The target is a HicA family toxin of a type II toxin-antitoxin system from Alphaproteobacteria.

Target sequence: MSHHNKKVLEAIFAHPLGSNIDFKDVEHALASYGVAVEEKAANKVSLSKDGRSVIVHRPHQHTLPKDEVATIRGFLIDCGITPEKAA

Starting nanobody, numbered sequentially along the chain: DVQLVESGGGLVQPGGSLRLSCAASGDIGSIYEMGWYRQAPGKQRELVATIGKDGGTDYADSVKGRFTISRDNAKNTVYLQMNSLRPEDTAVYYCNAILISESGRYGNYWGQGTLVTVSS

Predicted starting complex, target first:
Amino acid sequence: MSHHNKKVLEAIFAHPLGSNIDFKDVEHALASYGVAVEEKAANKVSLSKDGRSVIVHRPHQHTLPKDEVATIRGFLIDCGITPEKAA
Amino acid sequence: DVQLVESGGGLVQPGGSLRLSCAASGDIGSIYEMGWYRQAPGKQRELVATIGKDGGTDYADSVKGRFTISRDNAKNTVYLQMNSLRPEDTAVYYCNAILISESGRYGNYWGQGTLVTVSS
């Protein structure tokens, strides 16, 4: 399980930005890294940690658009959550 | 401390061309990814093009074949050559950089944006 969550995190940080990242996997992985995941309204999900937050849209087709991956990646960088072997 | 400085925006006729530049300066470390995003009034920001540390590029479908991203590693600068411009390309274009410091920390940086208007 923690190995799967690490792979999800690596996928969020990949170049080119992934187009096959499952949002449920992202929610689960981010929660395991201490991110609060909360429904705000229809199709809007709040991700928050340490007084920081972003709003992303829940995809209809399960996978995240590249724009949302980029938003999530920026949020994670700001929270200090990055791949263990990033370089 | 990192600064992204964008240039090259302006008003252009449909079918015309523009070249955007984005220079990164300060405590850059190494570049993991640089790219261009755009936001039209009343719309969400969208990816336009990115280039990674290995030179790999990625493009939005709407700009493939018309836009080319490139970089000058010595100057820490990326360029966006925009050809065959259409009114729907009108937007504020933002430079983005994902940098890795010498200590291995990621940083996510945005420019202030440069306006591109495609109008007859």
């Amino acid at each position: 399980m923690s190995h799967h969550n690490k792979k999800v995190l690596e996928a969020i940080f990949a170049h080119p930005l992934g187009s096959n990242i499952d949002f449920k996997d992202v929610e689960h992985a981010l929660a395991s890294y201490g991110v609060a995941v909360e429904e705000k309204a229809a199709n809007k999900v709040s991700l928050s940690k340490d007084g920081r937050s972003v709003i992303v849209h829940r995809p209809h087709q399960h996978t995240l658009p590249k724009d949302e991956v980029a938003t999530i990646r920026g949020f994670l960088i700001d929270c200090g959550i990055t791949p263990e072997k990033a370089a | 401390d990192v600064q992204l400085v964008e240039s090259g925006g302006g008003l252009v006729q449909p079918g015309g061309s523009l070249r955007l530049s984005c220079a990164a300066s300060g405590d850059i470390g190494s570049i993991y990814e640089m790219g261009w995003y755009r936001q039209a009034p009343g719309k969400q920001r969208e990816l336009v093009a990115t280039i990674g540390k290995d030179g790999g590029t990625d493009y939005a479908d709407s700009v493939k074949g018309r836009f080319t991203i490139s970089r000058d590693n010595a100057k820490n600068t990326v360029y966006l050559q925009m050809n065959s411009l259409r009114p729907e390309d009108t937007a504020v274009y933002y430079c983005n950089a994902i940098l890795i410091s010498e200590s291995g920390r990621y940083g996510n940086y945005w420019g202030q944006g440069t306006l591109v208007t495609v109008s007859s």

Nothing here was measured in a lab: the structures and the outcomes are all computer predictions.

## Arginine at 32

When arginine is introduced in place of the binder's Tyr32, predicted binding declines sharply. This CDR1 tyrosine rests against the target's Phe13 and hydrogen-bonds to its backbone. With arginine, no reliable complex emerges. A flexible, charged chain may be a poor substitute for a ring here, and the starting design remains the incumbent.

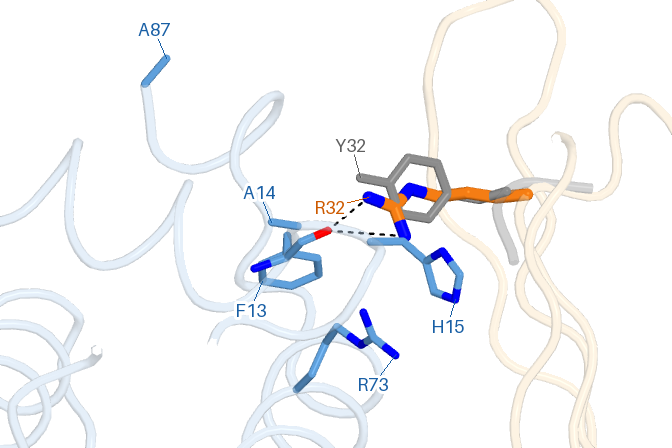
Arginine in place of Tyr32 near Phe13 and His15, with the old side chain gray, the new one orange and target residues blue. These views use one predicted model apiece and draw its polar contacts as dashes; a bond that most other predictions lack is treated as absent in the text.

## Isoleucine at 33, serine at 56

Isoleucine in place of Glu33, together with serine in place of Gly56, improves predicted affinity. In CDR1, isoleucine gives up glutamate's salt bridge to the target's Arg73 but still lies against His15. In CDR2, glycine bonded to that histidine through its backbone, whereas serine uses its side chain and also touches Pro16.

Nearby, the binder's Asp58 gains a hydrogen bond to the target's Leu17 backbone, although Tyr32 loses its packing on Phe13. A snugger fit around His15 may outweigh the lost salt bridge, but neither mutation can be credited alone. Both enter the incumbent.

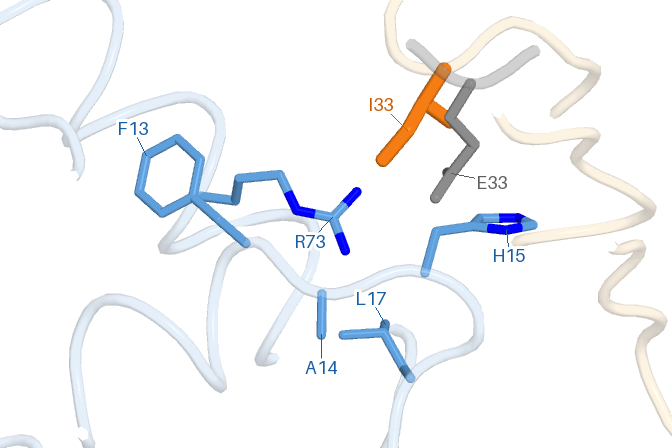
Isoleucine in place of Glu33, with the target's His15 and Arg73.

## Tyrosine at 52

Tyrosine in place of Gly52 is expected to lower affinity greatly. The CDR2 glycine only grazes the target's His15, and the variant yields no dependable binding geometry. There may be no room for a ring, or the loop may need glycine's backbone freedom. Glycine stays.

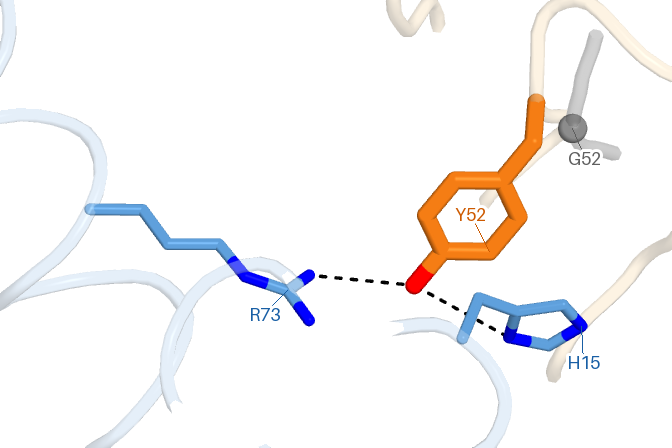
Tyrosine in place of Gly52, with the target's His15 and Arg73.

## Glutamate at 52, leucine at 98

With glutamate in place of Gly52 and leucine in place of Ile98, the modelled complex is likely far looser than the incumbent's. The binder's Ile98, in CDR3, normally sits against the target's Arg73 and Ile77. The variant cannot be placed with confidence. Filling position 52 is again a suspect, but leucine's different branching could also matter. Neither mutation is kept.

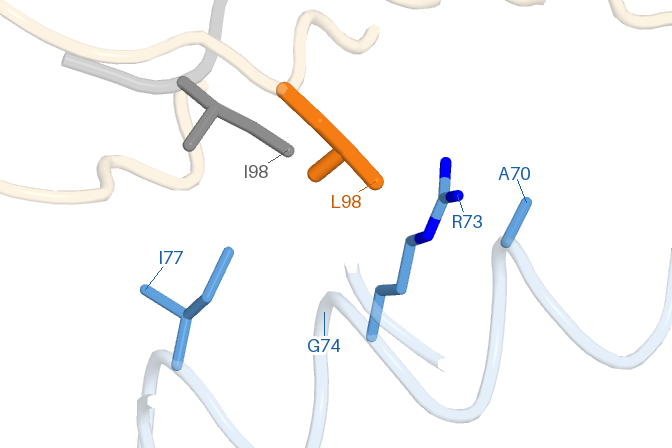
Leucine in place of Ile98, with the target's Arg73 and Ile77.

## Tyrosine at 57

Given tyrosine in place of Thr57, predicted binding stays about level. Both residues merely brush the target's His15 and Pro16, and neighboring CDR2 contacts shuffle a little. This side chain probably points away from the interface, so extra bulk adds little. The incumbent keeps threonine.

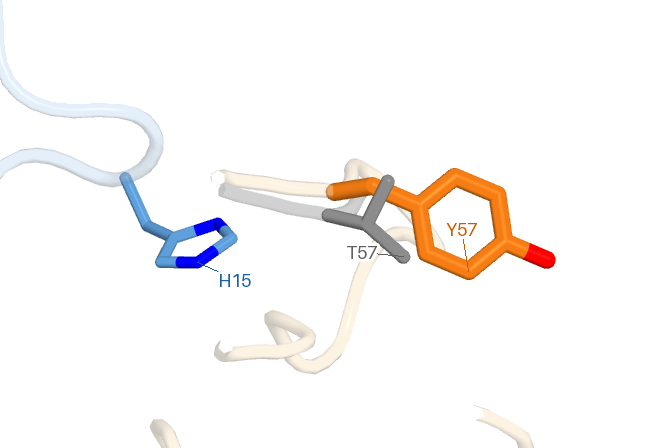
Tyrosine in place of Thr57, with the target's His15.

## Glutamine at 108

It would seem that glutamine in place of Asn108 leaves predicted affinity higher. Both CDR3 amides lie against the target's Ile77, and the binder's Ser56 slips off Pro16, so the contacts offer no clear explanation. Glutamine's extra methylene may simply reach the target helix more comfortably. This variant becomes the incumbent.

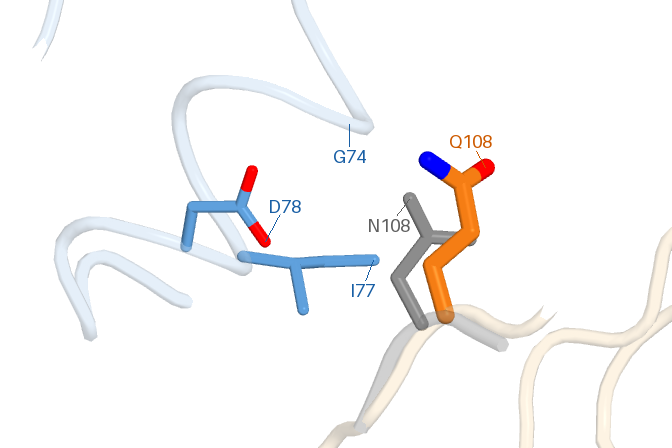
Glutamine in place of Asn108, with the target's Gly74, Ile77 and Asp78.

## Asparagine at 32, phenylalanine at 106

When asparagine goes in place of Tyr32 and phenylalanine in place of Tyr106, predicted binding declines steeply. The shorter asparagine loses the hydrogen bond to the target's Phe13 backbone and finds no lasting partner. In CDR3, phenylalanine still meets the target's Phe13 and Thr82, but trades Ile77 for Pro83 and Glu84. Either mutation could be responsible, and both tyrosines stay.

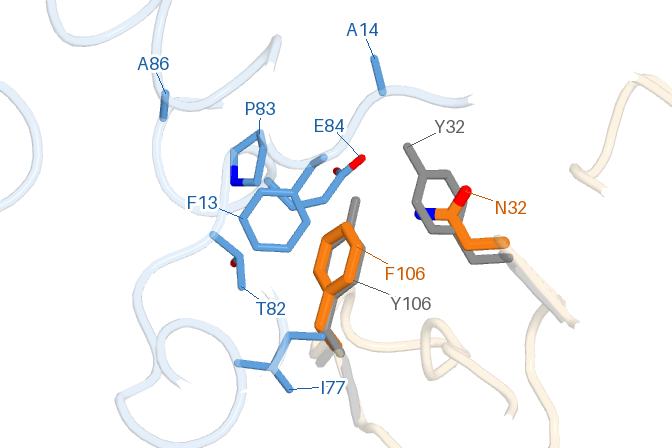
Phenylalanine in place of Tyr106 and asparagine in place of Tyr32, with the target's Phe13, Ile77, Thr82 and Pro83.

## Isoleucine at 32, glycine at 103

Isoleucine in place of Tyr32, combined with glycine in place of Ser103, weakens predicted affinity. Isoleucine has no side-chain group to bond with the target's Phe13 backbone and drops out of contact. Position 103 has no consistent contact before or after. Losing tyrosine is the likelier cause, though glycine could also loosen CDR3. The variant is set aside.

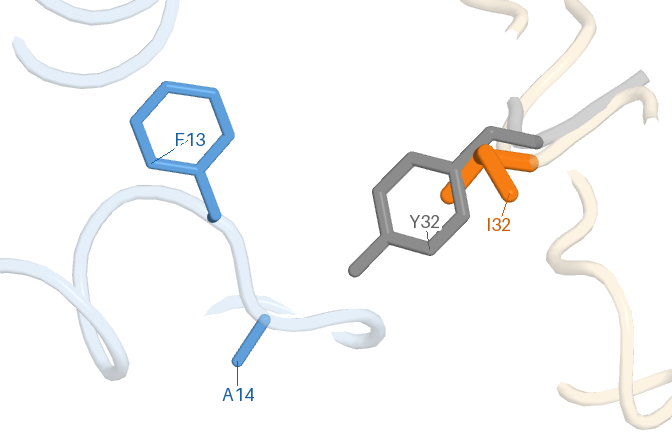
Isoleucine in place of Tyr32, with the target's Phe13 and Ala14.

## Proline at 98

Proline in place of Ile98 is expected to lower affinity drastically. Isoleucine supplies a hydrophobic surface for the target's Ile77 and Arg73, and with proline no credible complex forms. Proline is shorter and lacks a backbone NH, so it may disturb both that packing and the base of CDR3. Isoleucine stays.

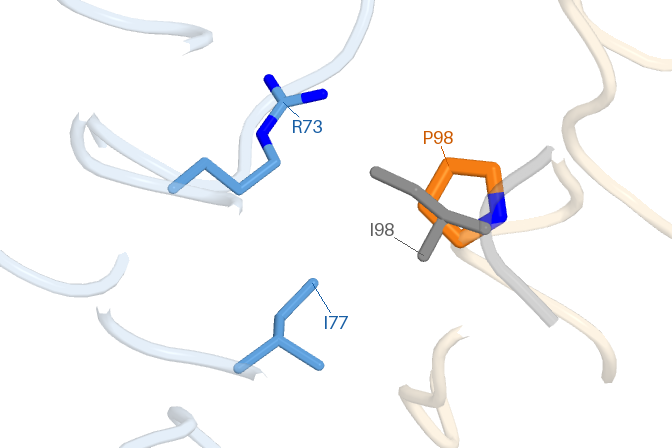
Proline in place of Ile98, with the target's Arg73 and Ile77.

## Threonine at 99

The modelled complex with threonine in place of Leu99 is likely no tighter or looser than the incumbent's. Neither CDR3 residue holds a contact with the target, which probably explains why a smaller, more polar side chain is tolerated. The binder's Tyr32 picks up the target's Ala87 without evident benefit, and leucine is retained.

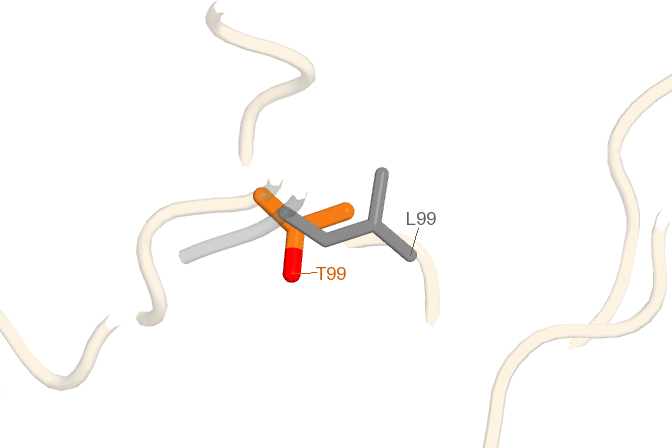
Threonine in place of Leu99, with no target residue close enough to draw.

## Valine at 33, asparagine at 58

Given valine in place of Ile33 and asparagine in place of Asp58, predicted binding drops a long way. Valine still touches the target's His15. The CDR2 aspartate, however, had a salt bridge to the target's Lys66, a hydrogen bond to the Leu17 backbone and contact with Pro16. Neutral asparagine keeps only a hydrogen bond and packing with Lys66. The lost charge is a plausible cause, though valine may contribute. The incumbent is unchanged.

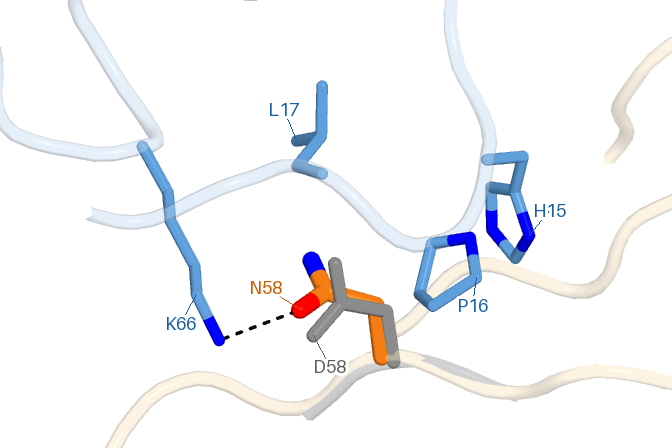
Asparagine in place of Asp58, with the target's Pro16, Leu17 and Lys66.

## Aspartate at 102

Aspartate in place of Glu102 appears to leave predicted affinity where it was. The mutation shortens a CDR3 side chain while preserving its charge, and neither version engages the target steadily. Glutamate stays.

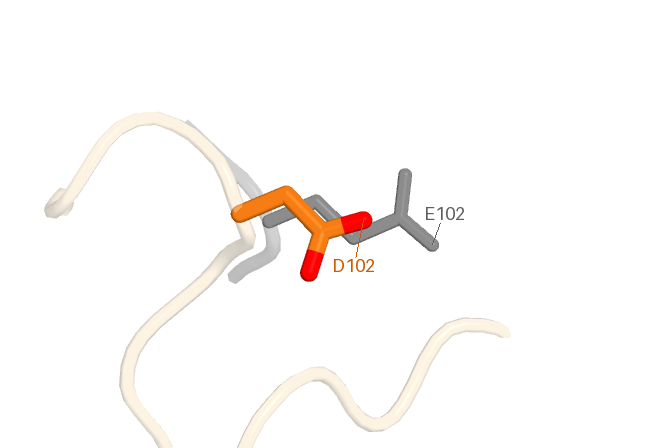
Aspartate in place of Glu102, with no target residue close enough to draw.

## Serine at 107

When serine is introduced in place of Gly107, predicted binding improves. Like glycine, it only skims the target's Ile77, and the differences appear elsewhere. The binder's Tyr32 gains a hydrogen bond to the target's His15 backbone, while framework Gln44 settles against Ile55 and bonds to its backbone. Meanwhile, the binder's Leu47 loses a hydrogen bond to Asp67, and Tyr106 leaves Ile77.

Serine may restrain CDR3 and adjust how the whole nanobody sits. It joins the incumbent.

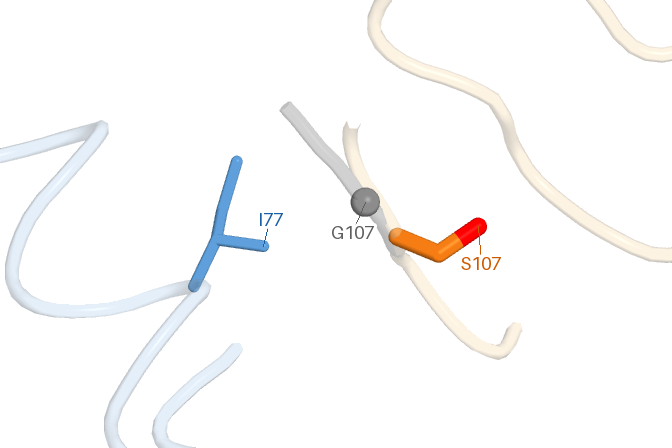
Serine in place of Gly107, with the target's Ile77.

## Glutamine at 51, methionine at 106

Glutamine in place of Ile51, paired with methionine in place of Tyr106, weakens predicted affinity. Position 51, in CDR2, hardly reaches the target's His15 either way. Tyr106 lies against the target's Phe13, Thr82 and Pro83 and, in this incumbent, hydrogen-bonds to the Ala87 backbone. Methionine keeps Phe13 and Thr82 and adds Ala86, but loses Pro83 and the hydrogen bond.

The binder's Gln44 also lets go of Ile55. Losing tyrosine could explain the decline, as could a polar residue at the usually buried position 51. Neither mutation is kept.

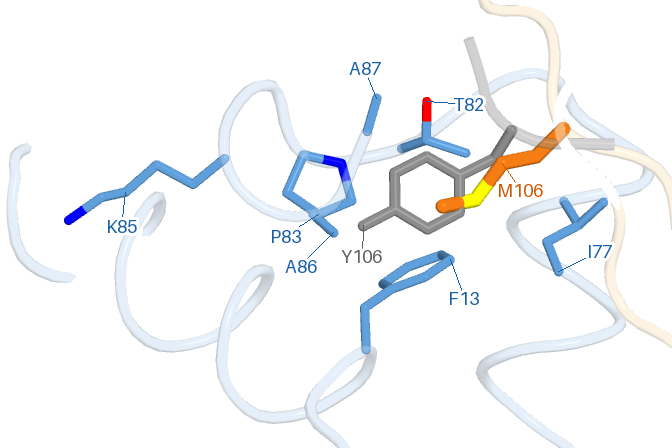
Methionine in place of Tyr106, with the target's Phe13, Thr82, Pro83 and Ala87.

## Glycine at 56, proline at 108

Glycine in place of Ser56 and proline in place of Gln108 are together expected to lower affinity. Glycine returns to a backbone bond with the target's His15 and gives up Pro16. The incumbent's Gln108 by now hydrogen-bonds to the target's Asp78 and the Gly74 backbone. Proline can do neither, although it touches Ile77 and Thr82.

A new salt bridge from the binder's Arg45 to Asp78 apparently fails to compensate. The two mutations' effects cannot be separated, and the incumbent stands.

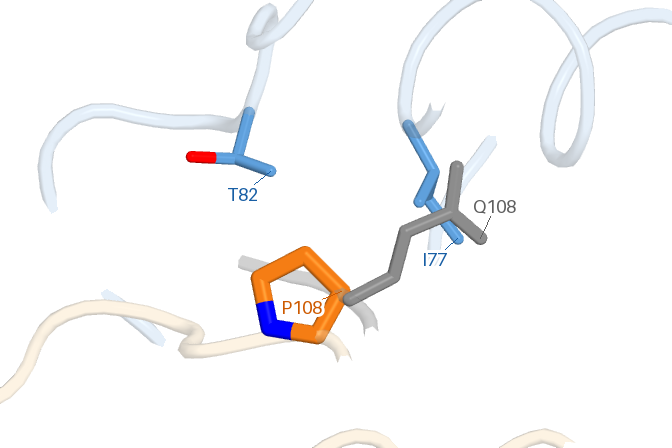
Proline in place of Gln108, with the target's Ile77 and Thr82 and the old binder laid onto the new pose.

## Proline at 106

With proline in place of Tyr106, the modelled complex is likely looser than the incumbent's. Proline contacts the target's Ile77 and Thr82 but loses Phe13, Pro83 and the hydrogen bond to Ala87. Its small ring probably cannot span the patch that tyrosine covers, and it may bend the loop as well. Tyrosine stays.

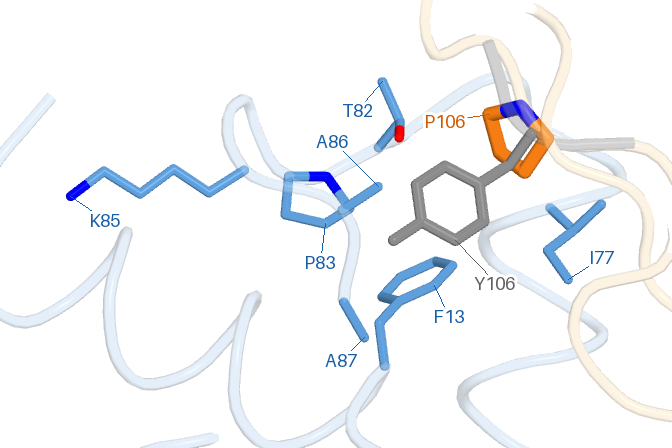
Proline in place of Tyr106, with the target's Phe13, Ile77, Thr82 and Pro83.

## Methionine at 58

Given methionine in place of Asp58, predicted binding drops heavily. Methionine fits against the target's His15, Pro16, Leu17 and Lys66, but forms neither the Lys66 salt bridge nor the Leu17 backbone hydrogen bond. Asparagine lost the same two interactions, which suggests that packing cannot replace the carboxylate. Aspartate stays.

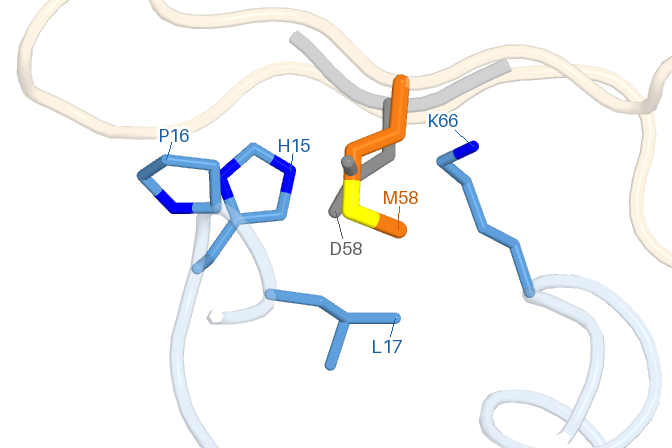
Methionine in place of Asp58, with the target's His15, Pro16, Leu17 and Lys66.

## What the target wants

The best design carries isoleucine in place of Glu33, serine in place of Gly56, serine in place of Gly107 and glutamine in place of Asn108. Its modelled interface is confident, and it is predicted to bind far better than the starting nanobody.

Final sequence: DVQLVESGGGLVQPGGSLRLSCAASGDIGSIYIMGWYRQAPGKQRELVATIGKDGSTDYADSVKGRFTISRDNAKNTVYLQMNSLRPEDTAVYYCNAILISESGRYSQYWGQGTLVTVSS

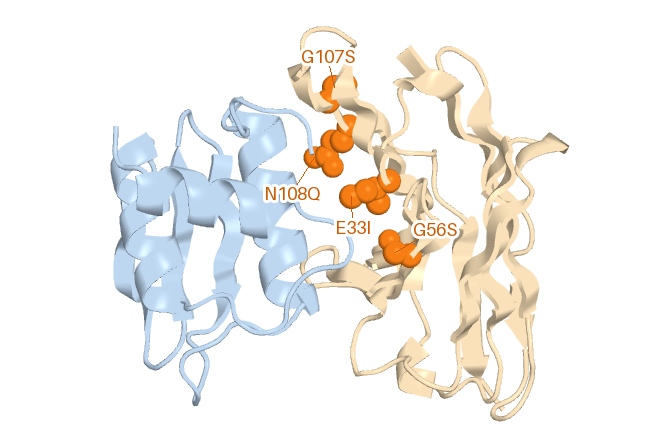
The final complex, with the target pale blue, the binder pale orange and side chains that differ from the start as orange spheres.

Around the target's His15 and Lys66, the predictions favor a binder with aspartate at 58 for the salt bridge and glycine at 52. They also favor hydrophobic Ile33 and small, polar Ser56, supported only as a pair, with Thr50 bonding to the histidine.

Near the target's Phe13 and C-terminal loop, they favor tyrosines at binder positions 32 and 106, whose rings pack while their hydroxyls can reach the backbone. Along the helix bearing Ile77, they favor isoleucine at 98 and glutamine's longer amide at 108, with serine beside it at 107. The binder's framework residues Tyr37, Gln44 and Leu47 extend the contact surface, though none was varied.

The predictions argue against bulk at 52, a neutral residue at 58, replacing either interface tyrosine, and proline at 98, 106 or possibly 108. The mutations tried at 57, 99 and 102, which have little or no target contact, make no appreciable predicted difference.